Variants of an antibody Fv against a Leptospira PF04314 family protein

Target, a PF04314 family protein from Leptospira: MFVFCHKTNPNPSLWTFPVPDVAKTTAVYGMIQNPFGKEVSIVSLESNQYKTVELHTMEIDKEGIKRMRKIDFPVLLQPNELIHLERGGTHLMLLDKQNRNEKLIITIQYSNGKIEKQEVEKKSL

Starting Fv, with heavy chain (HC) and light chain (LC) each numbered sequentially: VH: QVQLVQSGAEVKKPGASVKVSCKASGYTSTSNIMNWVRQATGQGLEWMGWIHLKAGVTGYAQKFQGRVTMTRNTSISTAYMELSSLRSEDTAVYYCARINLSLYGDTLHYWGQGTTVTVSS VL: QSVLTQPPSVSAAPGQKVTISCSGSSSNIGDNGVSWYQQLPGTAPKLLIYDNSKRPSGIPDRFSGSKSGTSATLGITGLQTGDEADYYCGTEGLSENVPYVFGGGTKLTVL

The predicted pose of the binder on its target:
């Protein structure tokens, strides 16, 4: 029997640092991989705890100042392509915290109608 | 609480079009993706497609490609499903449905009450 | 022409147990989670089971689900007359990019 794993991120998972209880935003790091053997786009990212999930990147403007820039959907991915999410680079911004569910889940909607759900690990330390 | 309230029943002739609305209200862990599913009388459930309520991006099941158009009006949180070139086989109850973002699995947790569309001559 | 095959009907007496099967393939049930829906007469479907065996809040534990290979089973114990309904299995449809694939439904009669 051939088994396809729902978790298609074979190496790293998504993770975040703890934030103060009053914080309305947080950042998520790790990797997102196109789990299909063909080209697909990410058409949305959503969270069970935050109203809005955005994909941001860091750019240096012509004055040398680092600024965050939102990457608009759709985001085209080649077969098996990875988006590396790291501090100081591309990352997820989770905005307007709405509830305090025990688990933080990110839902990825693809252009082929498939969804992928990933639990975000809270790094202790 | 989440509510999905659909427009009322429709009677149409073959060859006409129908446009069903679905108004979303209430905040929860629900996706901005609205799905449409239909059910012919005495038959099973058939997925038709989806629309992203904010972005307006759509995806349609192959069977309905070319006949279905899904749109939305973000100012009133309403999605629309329009089916053209109606045939008697399109007689069905049409549902809007959404996933629950806090549940694992790809499941339709929230359903509208359904809209009966009857196609007869 | 349902991709997922269910028996068209099952019946049992009040208080008894019934099972409803759902047969698919490696590309749907084999690779994906299975959900079960209850549809009472004249109402919209209601989610009973997701991710093979999990119950959303408010669904009593006399409803259970399991999956083995390419088949799934809904179990209902302590049958009540209010359980008379149509029951549908569902999963992601990977072929032809259909994200939701449903069984043909099973009518449960409580005699």
């Amino acid at each position: 029997m051939f088994v396809f794993c729902h978790k298609t991120n074979p190496n790293p998972s998504l993770w975040t640092f703890p934030v103060p209880d009053v914080a309305k935003t947080t950042a998520v790091y790790g990797m997102i991989q196109n789990p299909f053997g063909k080209e697909v786009s990410i058409v949305s990212l959503e969270s069970n705890q935050y109203k809005t999930v955005e994909l941001h990147t860091m750019e240096i403007d012509k004055e040398g100042i680092k600024r965050m820039r939102k990457i608009d959907f759709p985001v085209l991915l080649q077969p098996n392509e990875l988006i590396h999410l790291e501090r100081g680079g591309t990352h997820l911004m989770l905005l307007d915290k709405q509830n305090r569910n025990e688990k933080l889940i990110i839902t990825i909607q693809y252009s082929n109608g498939k969804i992928e759900k990933q639990e975000v690990e809270k790094k202790s330390l | 609480q989440v509510q999905l309230v659909q427009s009322g029943a429709e009677v149409k002739k073959p060859g006409a079009s129908v446009k069903v609305s679905c108004k979303a209200s209430g905040y929860t862990s629900t996706s901005n993706i609205m799905n449409w599913v239909r059910q012919a009388t005495g038959q099973g459930l058939e997925w038709m497609g989806w629309i992203h309520l904010k972005a307006g991006v759509t995806g349609y099941a192959q069977k309905f490609q070319g006949r279905v158009t899904m749109t939305r009006n973000t100012s009133i949180s309403t999605a629309y499903m329009e089916l053209s070139s109606l045939r008697s086989e399109d007689t069905a109850v049409y549902y809007c449905a959404r996933i629950n973002l806090s549940l694992y699995g790809d499941t339709l947790h929230y359903w509208g009450q359904g809209t009966t569309v009857t196609v007869s001559s | 022409q349902s991709v997922l095959t269910q028996p068209p009907s099952v019946s049992a007496a009040p208080g008894q147990k019934v099972t409803i099967s759902c047969s698919g393939s490696s590309s749907n049930i084999g690779d994906n989670g299975v959900s079960w829906y209850q549809q009472l007469p004249g109402t919209a479907p209601k989610l009973l089971i997701y991710d093979n065996s999990k119950r959303p809040s408010g669904i009593p534990d006399r409803f259970s689900g399991s999956k083995s290979g390419t088949s799934a089973t809904l179990g209902i114990t302590g049958l009540q007359t209010g359980d008379e309904a149509d029951y549908y299995c569902g999963t992601e449809g990977l072929s032809e990019n259909v994200p939701y694939v449903f069984g043909g439904g099973t009518k449960l009669t409580v005699l």

All structures and mutation effects here are computed, not measured by experiment.

1. The variant combining HC His52 to Leu with LC Glu92 to Trp is predicted to bind far more weakly than its parent, the starting design. In the parent, HC His52 in CDR-H2 rests against target Ser44, and LC Glu92 in CDR-L3 forms a salt bridge with target Lys114. The variant has no reliable binding pose. Hydrophobic side chains probably suit these polar partners poorly, though either mutation could be responsible.

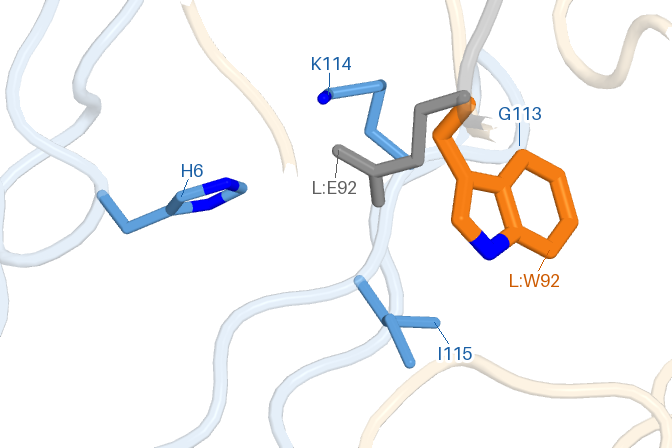
LC Glu92 to Trp laid onto the parent's pose, with the old side chain gray, the new one orange, and target His6, Gly113, Lys114 and Ile115 blue. Only one of the repeated predictions is pictured each time, with dashes for its possible hydrogen bonds; the text follows the consensus of the predictions, so the two can differ.

2. With HC Ile33 to Thr and HC Asn100 to Gly in place, the binder is expected to roughly match the parent. In CDR-H1, Thr33 replaces packing against target Gln109 with a hydrogen bond, while Gly100 in CDR-H3 keeps the backbone hydrogen bond to target Lys117. The pose shifts, adding packing at target Val43, Glu46 and Ile115 but breaking the bond from HC Ser102 to target Asn101. Gains and losses may cancel, and neither mutation is kept.

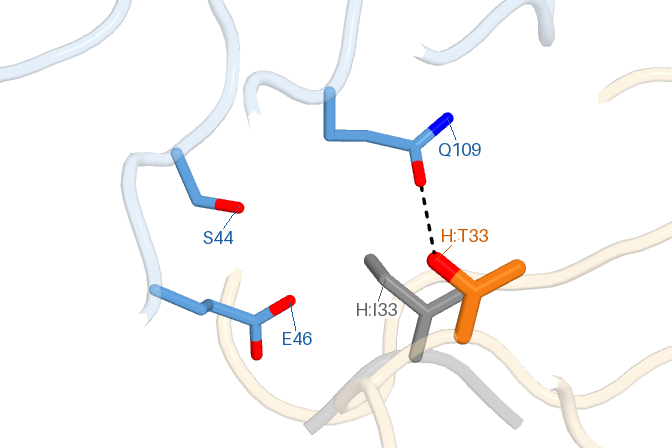
HC Ile33 to Thr, with target Ser44, Glu46 and Gln109.

3. LC Asn97 to Arg, compared with the parent, gives a far worse prediction. This CDR-L3 asparagine only grazes target Asn112, yet the arginine variant cannot be placed convincingly on the target. So light a contact does not explain the drop. One possibility is that a long, positive side chain is unwelcome near target Lys38.

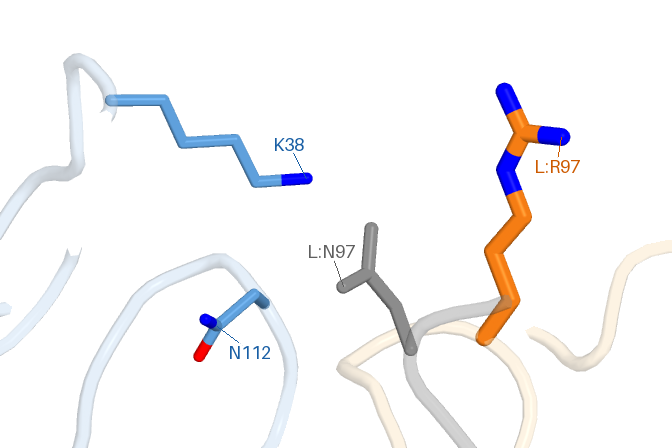
LC Asn97 to Arg laid onto the parent's pose, with target Lys38 and Asn112.

4. Given HC Leu101 to Asp and HC Tyr104 to Gln, predicted affinity falls sharply. Both sit in CDR-H3, where Leu101 lies against target Glu46, Asn48 and Thr107, and Tyr104 covers target Ile105 and Lys117 while hydrogen bonding to Glu119. No dependable complex emerges. The pair removes much nonpolar surface and may put a carboxylate beside target Glu46, but these effects cannot be separated.

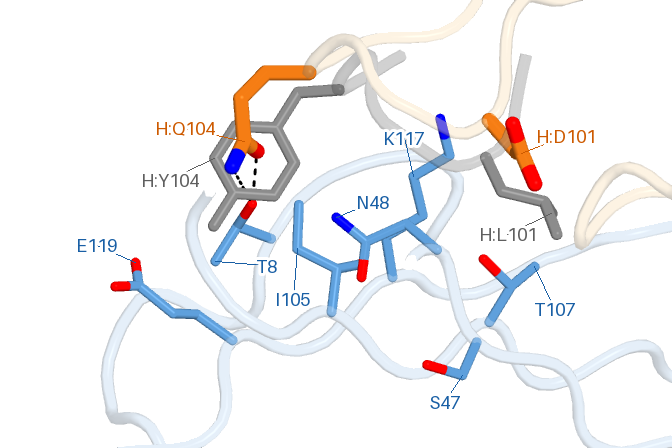
HC Leu101 to Asp and HC Tyr104 to Gln, with target Asn48, Ile105, Thr107, Lys117 and Glu119.

5. The modelled interaction of the HC Ser102 to Val variant is much weaker than the parent's. The CDR-H3 serine hydrogen bonds to target Asn101, and with valine the binding mode becomes uncertain. Valine has no hydroxyl and branches close to the backbone, so lost bonding, crowding or both could be at work.

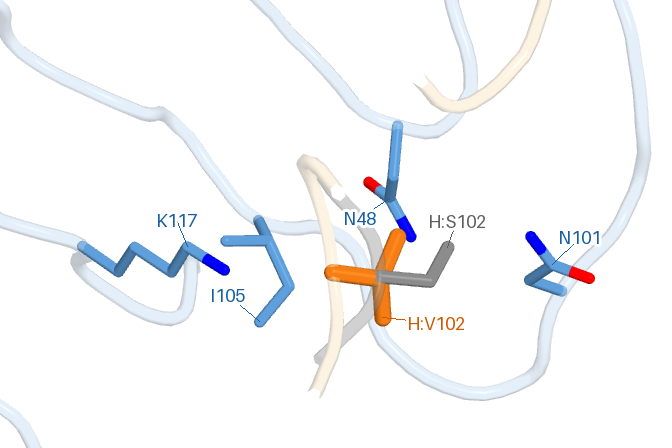
HC Ser102 to Val, with target Asn48, Asn101, Ile105 and Lys117.

6. With LC Leu94 to Ser in place, the binder is predicted to outperform the parent. The CDR-L3 leucine leans on target Lys114, whereas serine makes no lasting contact with the target. Nearby, however, LC Glu96 now reaches target Lys38 and forms a salt bridge. The smaller residue may let the loop settle where that charge pair can form. This variant becomes the parent.

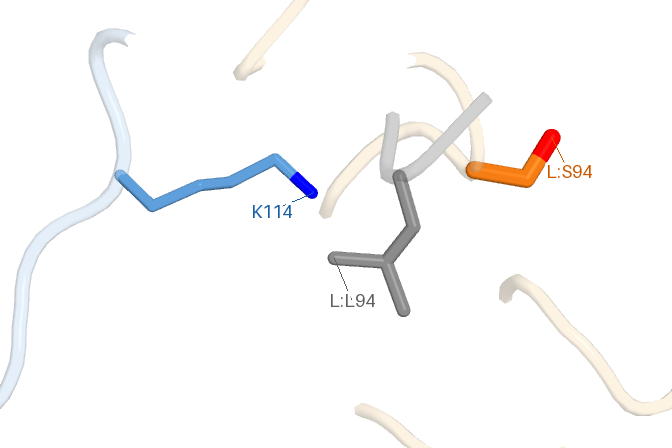
LC Leu94 to Ser, with target Lys114.

7. HC Leu103 to Tyr comes out about level with the parent in the prediction. Either residue at this CDR-H3 position bonds to target Lys117 through its backbone, which probably explains why the swap is tolerated. HC Gly105 loses its backbone bond to target Lys117 and LC Glu96 its packing against target Lys38, at no clear cost. The parent keeps leucine.

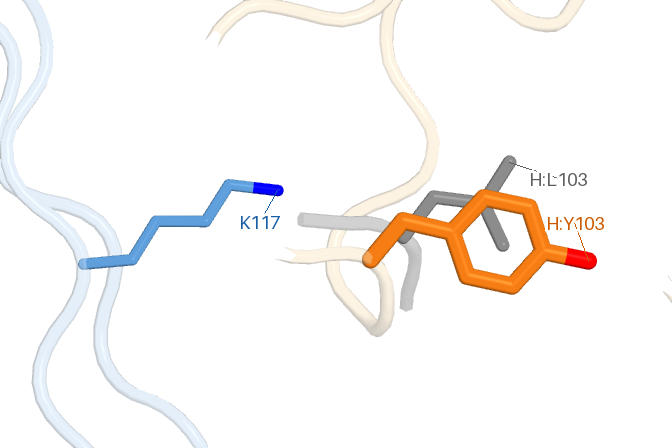
HC Leu103 to Tyr, with target Lys117.

8. Given LC Gly93 to Glu and LC Pro99 to Ser, affinity is expected to decrease. In the parent's CDR-L3, the Gly93 backbone hydrogen bonds to target Lys114 and Pro99 sits against target Gly113. Neither replacement holds a contact, and a new bond from HC His52 to target Ser44 does not make up the difference. Glycine and proline both influence loop shape, so either change might move the loop.

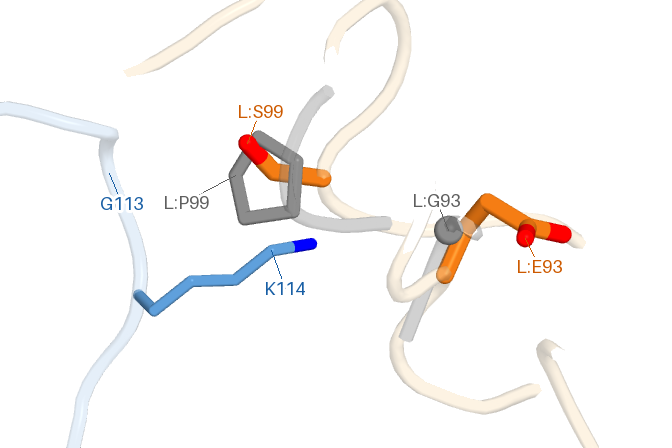
LC Gly93 to Glu and LC Pro99 to Ser, with target Gly113 and Lys114.

9. The variant with HC Asn32 to Thr and HC Ser102 to Gln loses a great deal of predicted binding strength against the parent. Asn32 in CDR-H1 bonds to target Glu46 through both backbone and side chain, and in this parent HC Ser102 bonds to target Asn48 and Asn101. The variant finds no trustworthy pose. These bonds probably depend on side chain length, though neither mutation is tested alone.

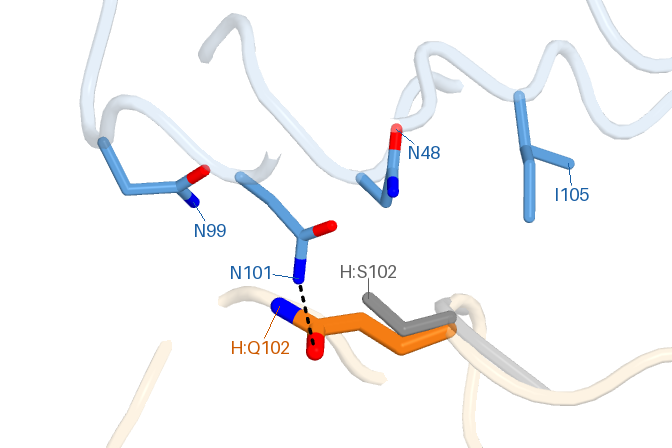
HC Ser102 to Gln, with target Asn48, Asn99, Asn101 and Ile105.

10. With HC Ser31 to Lys in place, the binder is predicted to fall far short of the parent. The CDR-H1 serine hydrogen bonds to target Glu46, so lysine might seem a natural salt bridge partner, yet no well-defined complex results. Lysine is probably too long for a spot where a short hydroxyl already reaches the acid.

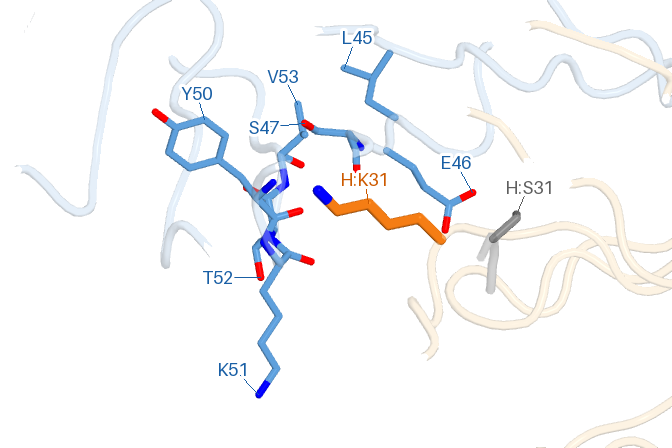
HC Ser31 to Lys laid onto the parent's pose, with target Glu46, Ser47, Tyr50, Lys51 and Thr52.

11. LC Glu96 to Leu, set against the parent, is computed to be worse. Leucine at this CDR-L3 position still touches target Lys38, but it cannot form the glutamate's salt bridge. Because the packing survives, the comparison suggests that the charge is what matters in this parent, which keeps its glutamate.

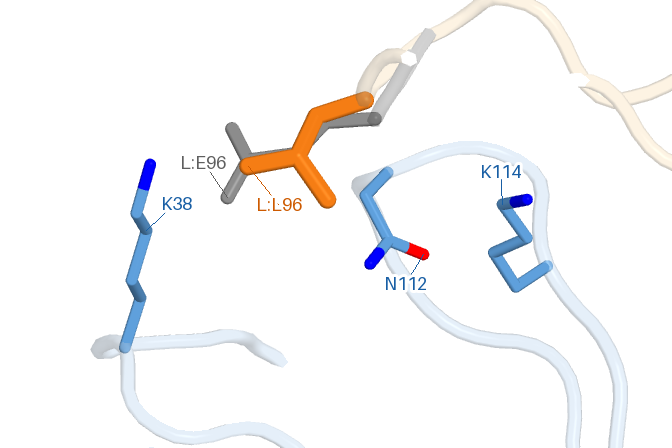
LC Glu96 to Leu, with target Lys38, Asn112 and Lys114.

12. After HC Asn100 to Glu, affinity for the target is predicted to decrease. The backbone hydrogen bond to target Lys117 is present before and after, so the contacts do not explain the loss. An added negative charge may be unfavorable within CDR-H3 itself, which would fit the tolerance of uncharged glycine in variant 2.

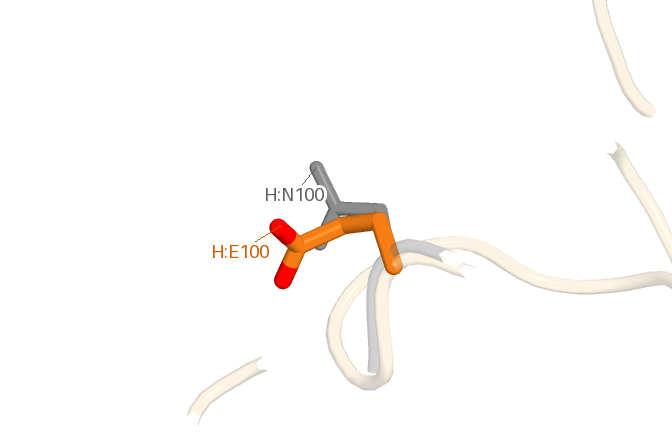
HC Asn100 to Glu, with no target residue close enough to be drawn.

13. The computed interaction of the variant carrying HC Trp50 to Lys and HC Asn100 to Asp is far weaker than the parent's. Trp50 in CDR-H2 lies over target Gly113, where the absence of a side chain lets a flat ring approach the backbone, and HC Asn100 makes its backbone bond to target Lys117. The variant has no credible pose. Losing the ring may hurt, as may another acid at HC position 100.

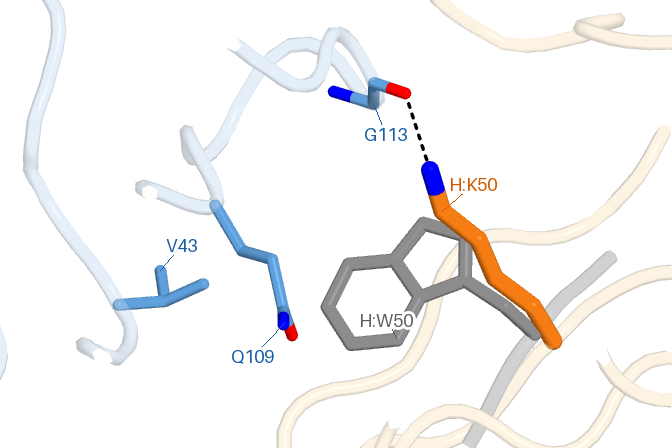
HC Trp50 to Lys, with target Val43, Gln109 and Gly113.

14. With HC Ser29 to Phe and HC Asn100 to Asp in place, the binder is expected to underperform the parent by a wide margin. Ser29 in CDR-H1 nestles against target Asn48 and bonds to its backbone, which a bulky phenyl ring cannot imitate. The new pose is too uncertain to show whether the bond to target Lys117 survives. HC Asp100 is shared with variant 13, making it a suspect, but it is never isolated.

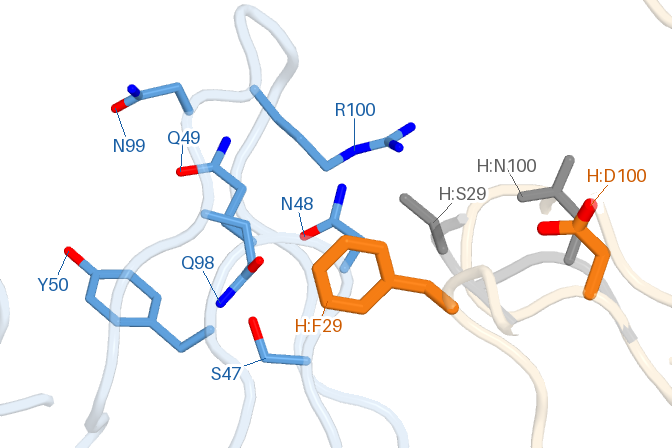
HC Ser29 to Phe and HC Asn100 to Asp, with target Ser47, Asn48, Gln49, Gln98 and Asn99.

15. HC Ser102 to Arg ranks far below the parent in predicted binding. Serine's hydrogen bonds to target Asn48 and Asn101 give way to a complex that cannot be modelled reliably. Arginine is a capable hydrogen bond donor, so polarity alone seems insufficient. Together with the valine and glutamine variants, this suggests that the position needs a side chain that is small as well as polar.

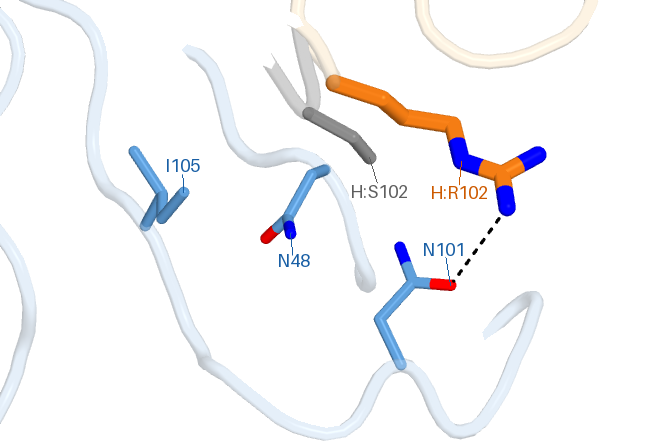
HC Ser102 to Arg, with target Asn48, Asn101 and Ile105.

16. Given HC Tyr104 to Phe and HC Asp106 to Ser, affinity is expected to increase. In CDR-H3, Phe104 keeps the ring against target Ile105 and Lys117 but gives up the bond to Glu119, while Ser106 contacts target Ile115 as the aspartate does. Packing also lapses between LC Glu92 and target Lys114, and between LC Glu96 and target Lys38. The tyrosine hydroxyl appears dispensable, and removing a charge beside an isoleucine may help, but the credit belongs to the pair. Both mutations enter the parent.

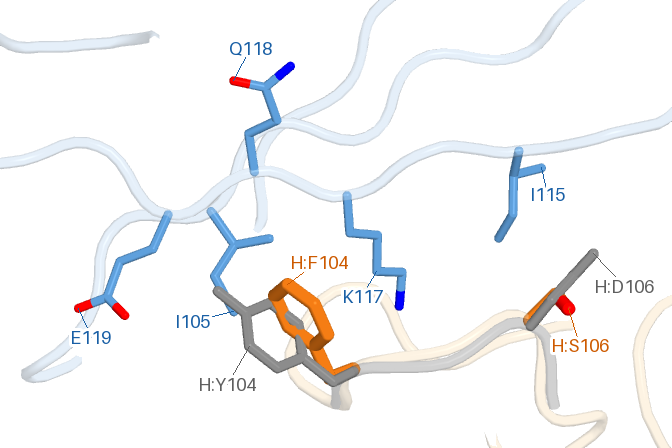
HC Tyr104 to Phe and HC Asp106 to Ser, with target Ile105, Ile115, Lys117 and Glu119.

17. The modelled interaction of the HC His52 to Asn variant is far stronger than the parent's. Where histidine simply rests against target Ser44, asparagine hydrogen bonds to both Ser44 and Gln109. Its compact amide can donate and accept, which probably suits it to linking these strand residues. LC Glu96 also regains its packing against target Lys38, while HC Gly105 loses its backbone bond to target Lys117. The mutation is kept.

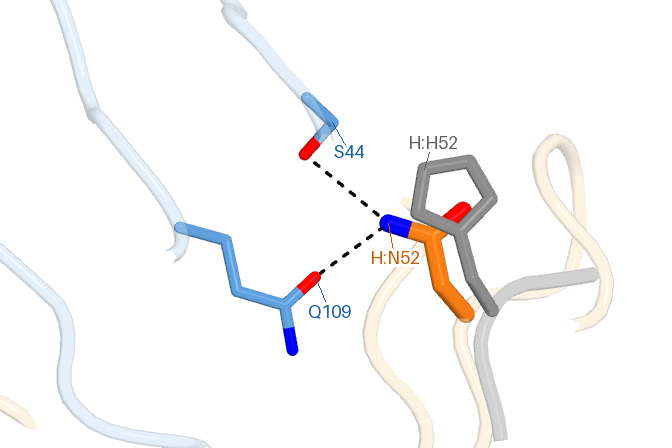
HC His52 to Asn, with target Ser44 and Gln109.

The best design overall is variant 17, which carries LC Leu94 to Ser, HC Tyr104 to Phe, HC Asp106 to Ser and HC His52 to Asn. It is predicted to bind far better than the start, and its interface is modelled with confidence.

Final sequence: VH: QVQLVQSGAEVKKPGASVKVSCKASGYTSTSNIMNWVRQATGQGLEWMGWINLKAGVTGYAQKFQGRVTMTRNTSISTAYMELSSLRSEDTAVYYCARINLSLFGSTLHYWGQGTTVTVSS VL: QSVLTQPPSVSAAPGQKVTISCSGSSSNIGDNGVSWYQQLPGTAPKLLIYDNSKRPSGIPDRFSGSKSGTSATLGITGLQTGDEADYYCGTEGSSENVPYVFGGGTKLTVL

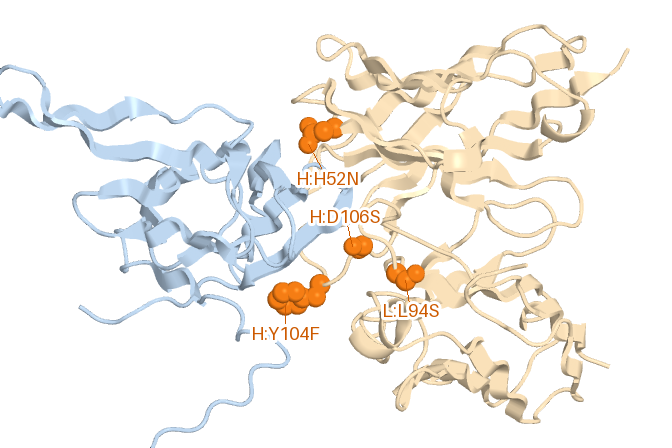
The whole final complex, with the target pale blue, the binder pale orange and the side chains that differ from the start as orange spheres.

For this target, the predictions favor short polar side chains facing its polar residues. HC Asn52 links target Ser44 and Gln109, HC Ser31 and Asn32 hold target Glu46, and HC Ser29 and Ser102 bond to target Asn48, with Ser102 also reaching target Glu102 in the final model. Nonpolar packing comes from HC Trp50 over target Gln109 and Gly113, HC Leu101 against target Glu46 through Asn48 and Thr107, and HC Phe104 against target Ile105 and Lys117, favored together with neutral HC Ser106 beside target Ile115. HC positions 100 and 103 engage target Lys117 through the backbone and appear to allow some side chain variation.

On the light chain, the predictions favor keeping Gly93 and Pro99 next to target Lys114 and Gly113, with serine at position 94 and glutamate at 96 facing target Lys38, although that last contact appears only as packing in the final model. They argue against larger residues at HC 102, long positive side chains at HC 31 and LC 97, and an acid at HC 100. Less certainly, because the evidence comes from paired mutations, they also disfavor charges at HC 50 and 101, bulk at HC 29, and hydrophobic replacements at HC 52 and LC 92.